User: The target is the transcriptional activator protein CopR from Burkholderiales.

Target sequence: MHILLAEDDPALAESTARALRSQGWVVDHTPRGEPVPTSVKTDPYDLLILDIGLIGIDGFETLRRVREQGSTLPVLMLTARDAIEDRVHGLEMGADDYLVKRSRWPS

Starting nanobody, numbered sequentially: EVQLVESGGGLVQPGGSLRLSCAASGGIPILVGMGWFRQAPGKEREFVAAIRTIFDETAYADSVKGRFTISADNSKNTAYLQMNSLKPEDTAVYYCAKYFGYEPGDWGQGTLVTVSS

A model of the two together, with the target as the first chain:
Amino acid sequence: MHILLAEDDPALAESTARALRSQGWVVDHTPRGEPVPTSVKTDPYDLLILDIGLIGIDGFETLRRVREQGSTLPVLMLTARDAIEDRVHGLEMGADDYLVKRSRWPS
Amino acid sequence: EVQLVESGGGLVQPGGSLRLSCAASGGIPILVGMGWFRQAPGKEREFVAAIRTIFDETAYADSVKGRFTISADNSKNTAYLQMNSLKPEDTAVYYCAKYFGYEPGDWGQGTLVTVSS
């Protein structure tokens, strides 16, 4: 599986990529949303993991641009908080799933 | 929509072992979260174990810690529950579920586990 991870927190990006790579997956990382639409268009990714809180264009705007170019790439939105408004908005923008970063799951 | 198919249930003696499987028909349910729940006759469904590989995380109910192990094979889109040192109290229908955030959402049909002499 080839994953594009868009996350601007370097420590979180490293720990997330390490966990994903331990599953045998190839992970490319970008700290910004702006290059994501081009990367998705030019490279054969299987999944985009997309932080809502990106600096510059945020995850919602990034997703909008990815879908605007006709991509059906599966997208997992990633956020620091579980806000029902962010979940609804992400799904309306064409995300496939929504995940809270904090590990209070499933207790 | 993800379809979940449980297998591996059966009759086993106390102290025995079983391995349950939950195969998902698509999506990325193991990355985001999958879990096992169980329901004995006349009781409420209770949490057993869960795994999500995006954060390298597992969780267990206190009643099964040290005896049950949840694992996953992302290449087969399948979660497993290894159940050791089984007790009659473990008798139940075991359900696999896919999580949406903190809550289970999509459910399998269940597989029966009977622990009896």

Model: Every structure and outcome here is a model's prediction, not an experimental result.

User: Explain briefly how the binder substitutions G33Y, A50V and T53L change binding.

Model: They leave predicted binding about as is, so the starting design stays. In CDR1, Y33 reaches target L99, where glycine only grazed W105. In CDR2, V50 keeps target W105 but loses P106, and L53 settles against target Q23. The gains and losses may offset each other.

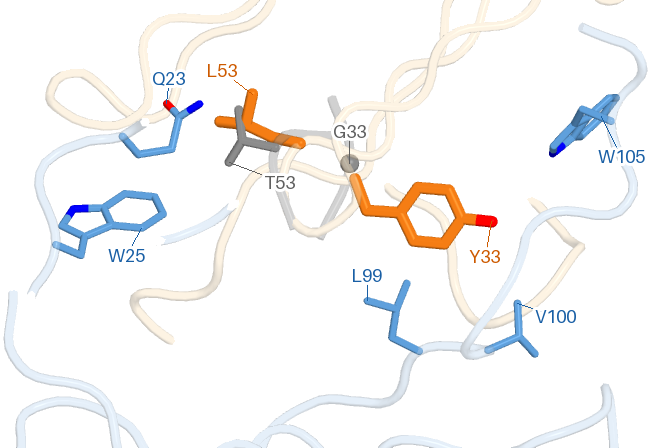
Binder T53L and G33Y near target Q23, W25, L99 and W105, with old side chains gray, new ones orange and target residues blue. Each close-up shows one of several predicted models, with close polar atoms joined by dashes; the text follows the consensus of the predictions, so the two can differ.

User: What is the expected affinity change for G101F?

Model: None to speak of, so glycine stays. This CDR3 position goes from brushing target Y98 and W105 to resting a ring on Y98, without evident benefit.

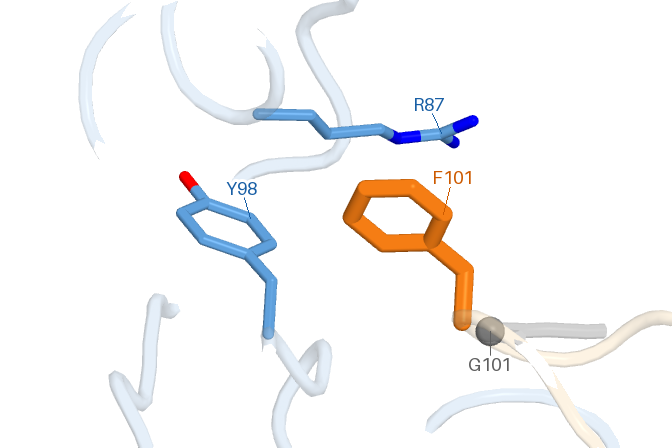
Binder G101F beside target R87 and Y98.

User: Does binding get worse or better with R52A and F55L?

Model: Better, the prediction says, making this the best design so far. Both CDR2 positions keep their target partners: W105 for A52, and L99 and K101 for L55. In CDR1, I28 gains target D96 and D97 and P29 gains target M1, while L31 and V32 lose contacts. Smaller side chains may let the binder settle differently, but neither substitution is tested alone.

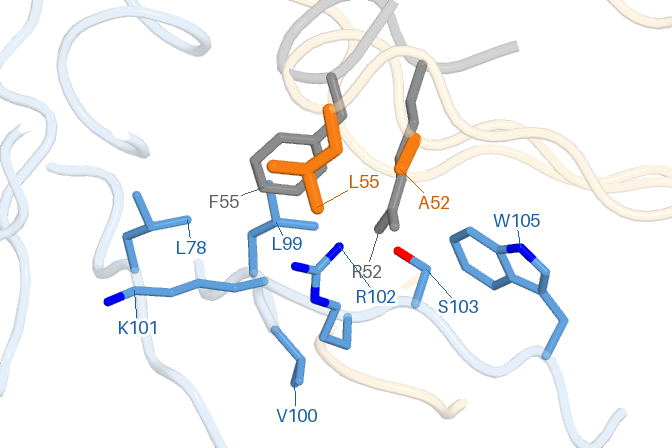
Binder F55L and R52A near target L99, K101 and W105.

User: Does Y102N sacrifice binding strength?

Model: No, predicted strength improves, and N102 is carried forward. This CDR3 residue keeps its backbone hydrogen bond to target D82, gives up tyrosine's contacts with target S103 and P106, and adds a hydrogen bond to the target's R104 backbone. A compact polar group seems to suit this loop better than a ring.

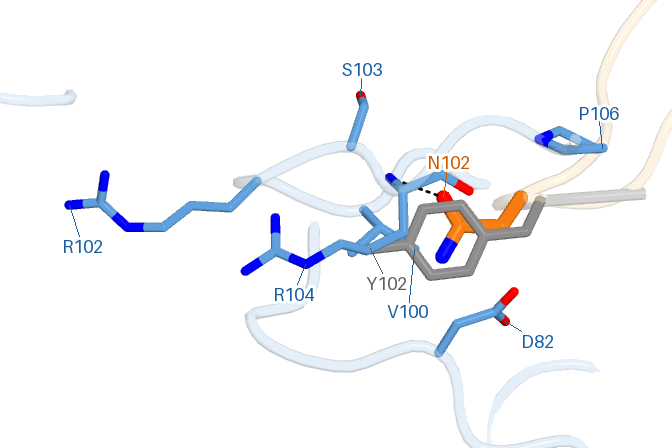
Binder Y102N among target D82, V100, S103, R104 and P106.

User: How do I30N and E57D change binding?

Model: They sharply erode predicted binding and are dropped. Binder I30 lay against target M1, W25 and L47, while E57 hydrogen-bonded to the target's S103 backbone. The variant cannot be placed reliably, so lost hydrophobic contact and shorter reach are only possible explanations.

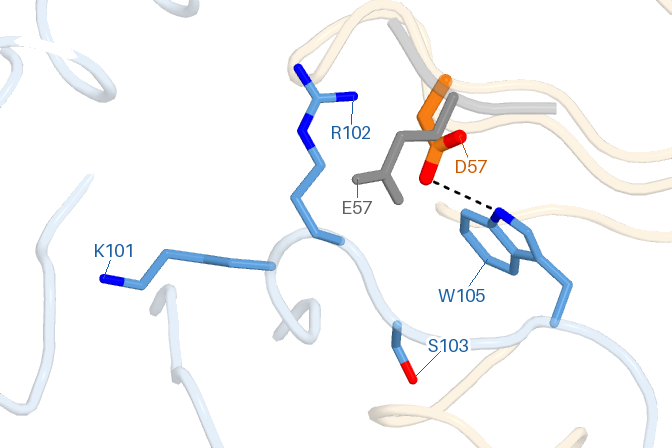
Binder E57D with target K101, S103 and W105.

User: What affinity change is expected for F100I?

Model: Little or none, so F100 stays in CDR3. Its ring touches target R87, L91, D97 and Y98. Isoleucine keeps only R87 but adds a backbone hydrogen bond to it, which may compensate.

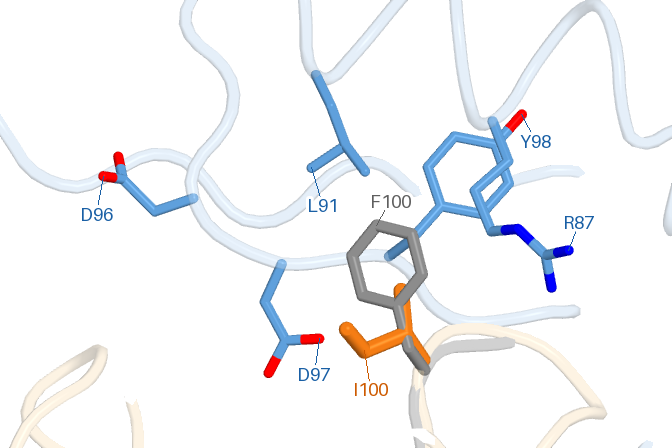
Binder F100I near target R87, L91, D97 and Y98.

User: Is binding worse or better with P29L and N102G?

Model: Far worse in the prediction, so neither is kept. Binder P29 sat against target M1 and P74, and N102 bonded to target D82 and R104. No dependable bound structure emerges. Removing proline and introducing glycine could each loosen a binding loop.

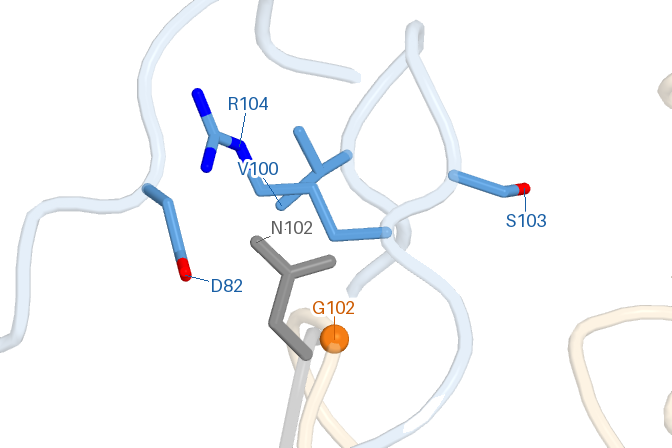
Binder N102G with target D82, V100, S103 and R104.

User: Do A52D, Y99F and F100R sacrifice binding strength?

Model: No, modelled strength is roughly preserved, and the best design so far stands. Binder D52 adds target L99 alongside W105. F99 holds target W105 and P106 as tyrosine did, suggesting that the ring is what counts. R100 trades phenylalanine's packing for a backbone hydrogen bond to target R87.

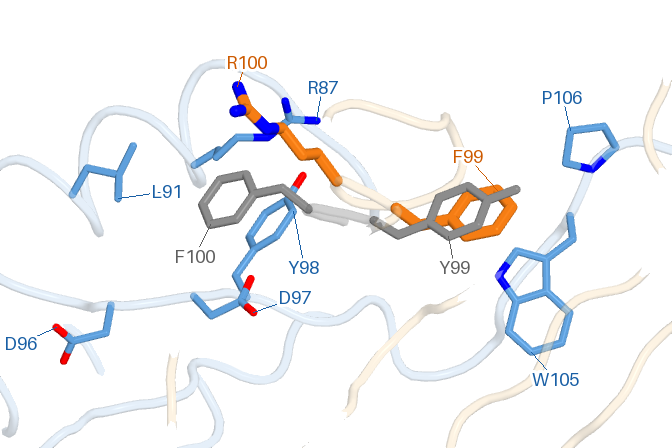
Binder F100R and Y99F near target R87, Y98, W105 and P106.

User: Explain how F100S and N102S affect binding.

Model: They erode predicted binding and are discarded. Binder S100 bonds through its backbone to target R87 but loses the ring's packing. S102 adds a hydrogen bond to target D82 while letting go of V100 and R104. Serine may be too small at one or both sites.

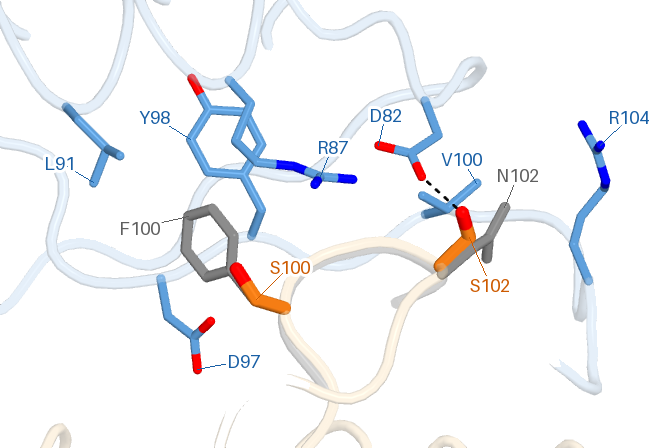
Binder N102S and F100S near target D82, R87, Y98 and R104.

User: What is the expected affinity change for E57Q with N102D?

Model: An increase, giving a new best design so far. Binder Q57 keeps its bond to the target's S103 backbone, adds one to the K101 backbone and leans on W105. D102 retains asparagine's hydrogen bonds and gains one to target S103, though it sits near the like charge of target D82. The added bonds plausibly outweigh that repulsion, but the credit belongs to the pair.

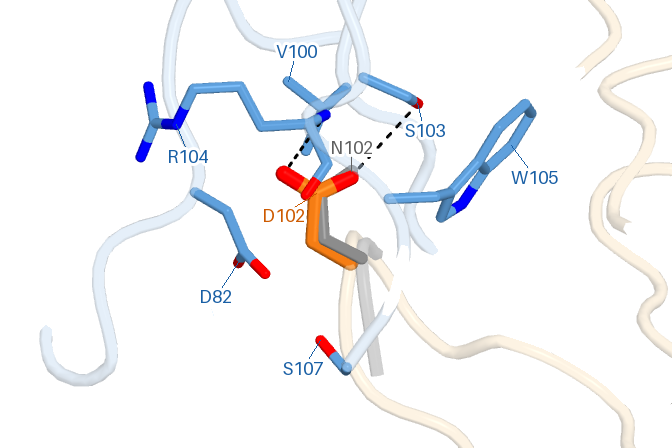
Binder N102D among target D82, V100, S103 and R104.

User: Can you tell me whether L55F makes binding worse or better?

Model: Most likely neither, by the prediction, so L55 stays. The ring adds target L12 and L78 to L99 and K101, while binder Q57 loses its bond to the target's K101 backbone. This tie hints that R52A mattered more than F55L earlier, although the background has changed.

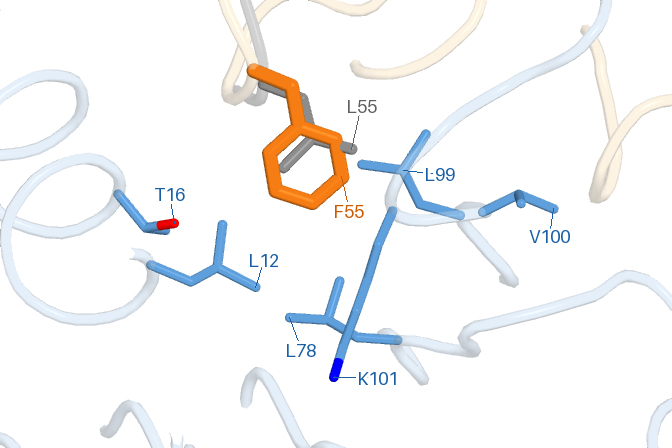
Binder L55F near target L12, L78, L99 and K101.

User: Do A59F and D102L cost binding strength?

Model: Yes, a great deal of predicted strength is lost, and both are dropped. Binder A59 sat against target W105, and D102 bonded to target D82, S103 and R104. The new arrangement is too uncertain to read. Phenylalanine might crowd the tryptophan, and leucine's side chain cannot form hydrogen bonds.

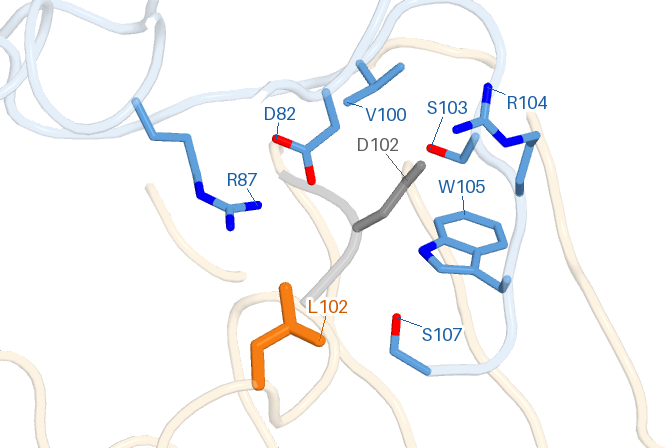
Binder D102L, laid onto the earlier design's pose, near target D82, S103 and R104.

User: How does T58V change binding?

Model: It leaves computed binding as is, and T58 stays. Either side chain at this CDR2 position only skims target W105, so the hydroxyl probably contributes little.

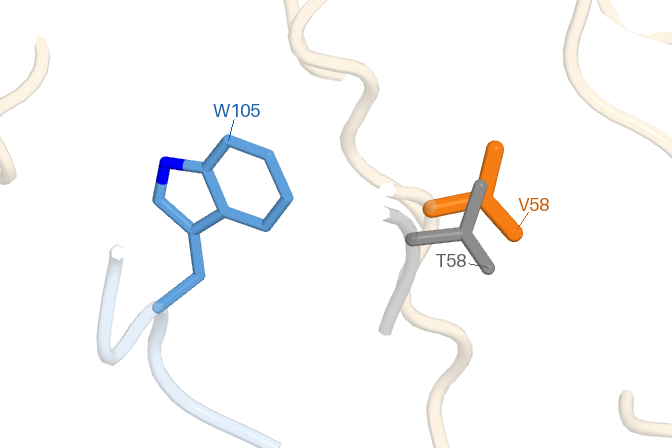
Binder T58V beside target W105.

User: What change in affinity is expected from I54L and G101D?

Model: A large decrease, so neither is adopted. Binder I54 nestled against target L20 and L99, and G101 shared a backbone-to-backbone hydrogen bond with target Y98. The variant has no trustworthy pose to explain the loss. Position 101 tolerated phenylalanine earlier, so charge there, or altered branching at 54, seems likelier than bulk alone.

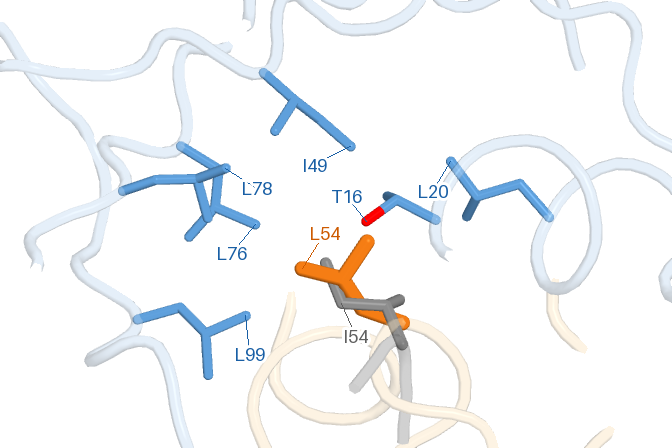
Binder I54L with target L20, I49, L76 and L99.

User: Does binding get worse or better with A52R and D102Y?

Model: Much worse, according to the prediction, so these starting residues are not restored. Binder R52 adds target L99 to W105. Y102 touches target V100 and P106 but forfeits the hydrogen bonds to D82, S103 and R104, and binder I30 and F47 also lose contacts. The missing bonds are a plausible cause, though arginine may contribute.

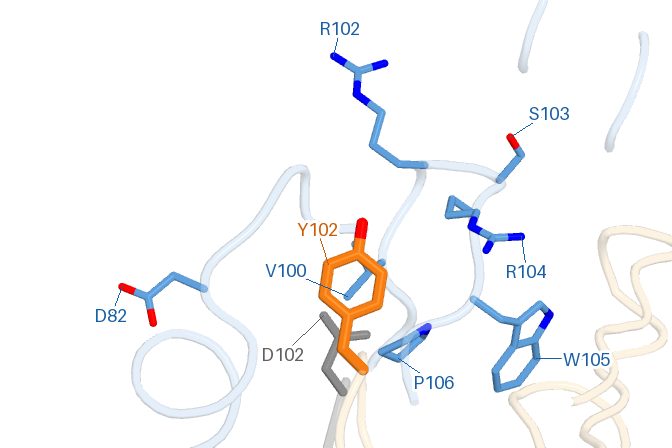
Binder D102Y among target D82, V100, S103, R104 and P106.

User: Do I30L, A50V and F100Y sacrifice binding strength?

Model: Yes, predicted strength falls, and the best design so far is unchanged. Binder L30 loses target M1, and Y100 keeps only target D97, leaving R87, L91 and Y98. V50 still meets target W105, but the binder's framework residue F47 no longer does. These conservative changes seem together to thin the packing.

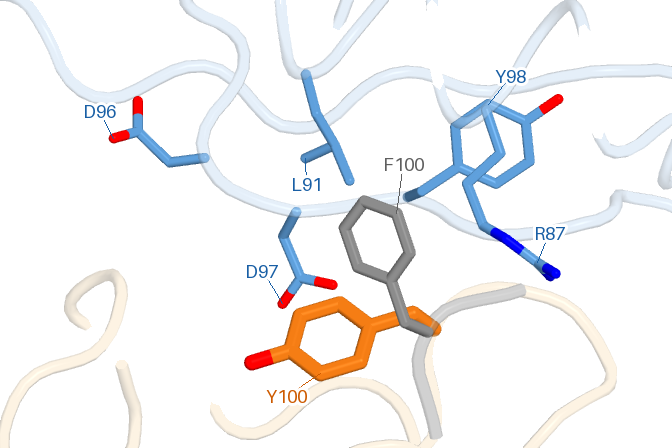
Binder F100Y near target R87, L91, D97 and Y98.

User: Explain how A52Q, T53W and F100L change binding.

Model: They boost predicted binding and are all kept. Binder T53 had no stable partner, whereas W53 spreads across target A19, L20, Q23 and W25. Q52 adds target L99 to W105, and L100 retains target R87, D97 and Y98 while losing L91. Binder Q57 also gains a hydrogen bond to target S103. The surface covered by tryptophan is an appealing explanation, but no variant isolates it.

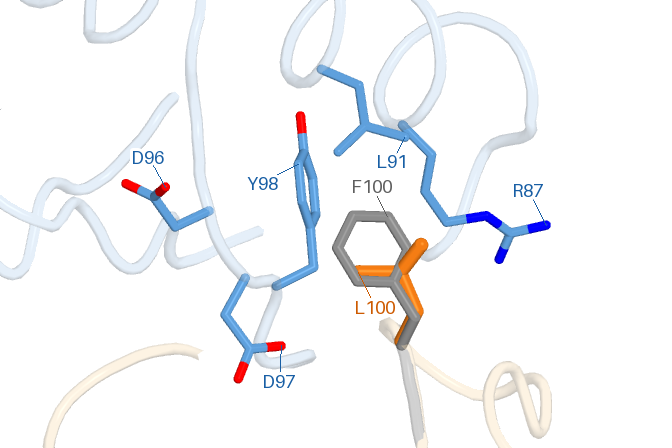
Binder F100L near target R87, L91, D97 and Y98.

User: Which design is best overall?

Model: The one carrying R52Q, T53W, F55L, E57Q, F100L and Y102D relative to the start. It is predicted to bind far better than the starting nanobody, with moderate confidence in its interface.

Final sequence: EVQLVESGGGLVQPGGSLRLSCAASGGIPILVGMGWFRQAPGKEREFVAAIQWILDQTAYADSVKGRFTISADNSKNTAYLQMNSLKPEDTAVYYCAKYLGDEPGDWGQGTLVTVSS

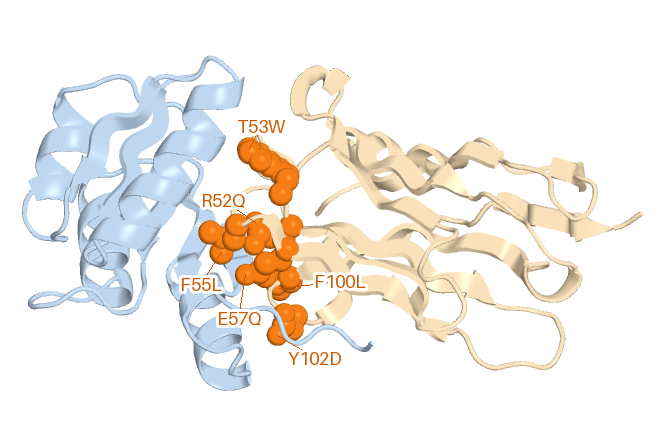
The whole final complex, with the target pale blue, the binder pale orange and side chains that differ from the start as orange spheres.

User: What does this target want from a binder?

Model: The predictions favor broad hydrophobic contact supported by hydrogen bonds. In CDR1, nonpolar I28, P29 and I30 cover the target's M1, W25, L47, P74 and L76. In CDR2, a large aromatic at 53 meets the target helix around A19 to Q23, I54 reaches target L20 and L99, and either leucine or phenylalanine serves at 55. Polar Q57 bonds to the target's K101 and S103, while binder A50, Q52, A59 and an aromatic at 99 gather around target W105.

In CDR3, the favored design pairs K98 with target D97 in a salt bridge and bonds the G101 backbone to target Y98. Position 100 accepts several side chains, including phenylalanine, isoleucine and leucine. Position 102 does best with asparagine or aspartate, hydrogen-bonded to target D82 and R104.

The predictions disfavor tyrosine at 102. Other warnings come only from combined substitutions: glycine, serine or leucine at 102, serine or tyrosine at 100, aspartate at 57 or 101, arginine at 52, phenylalanine at 59, and replacing P29, I30 or I54.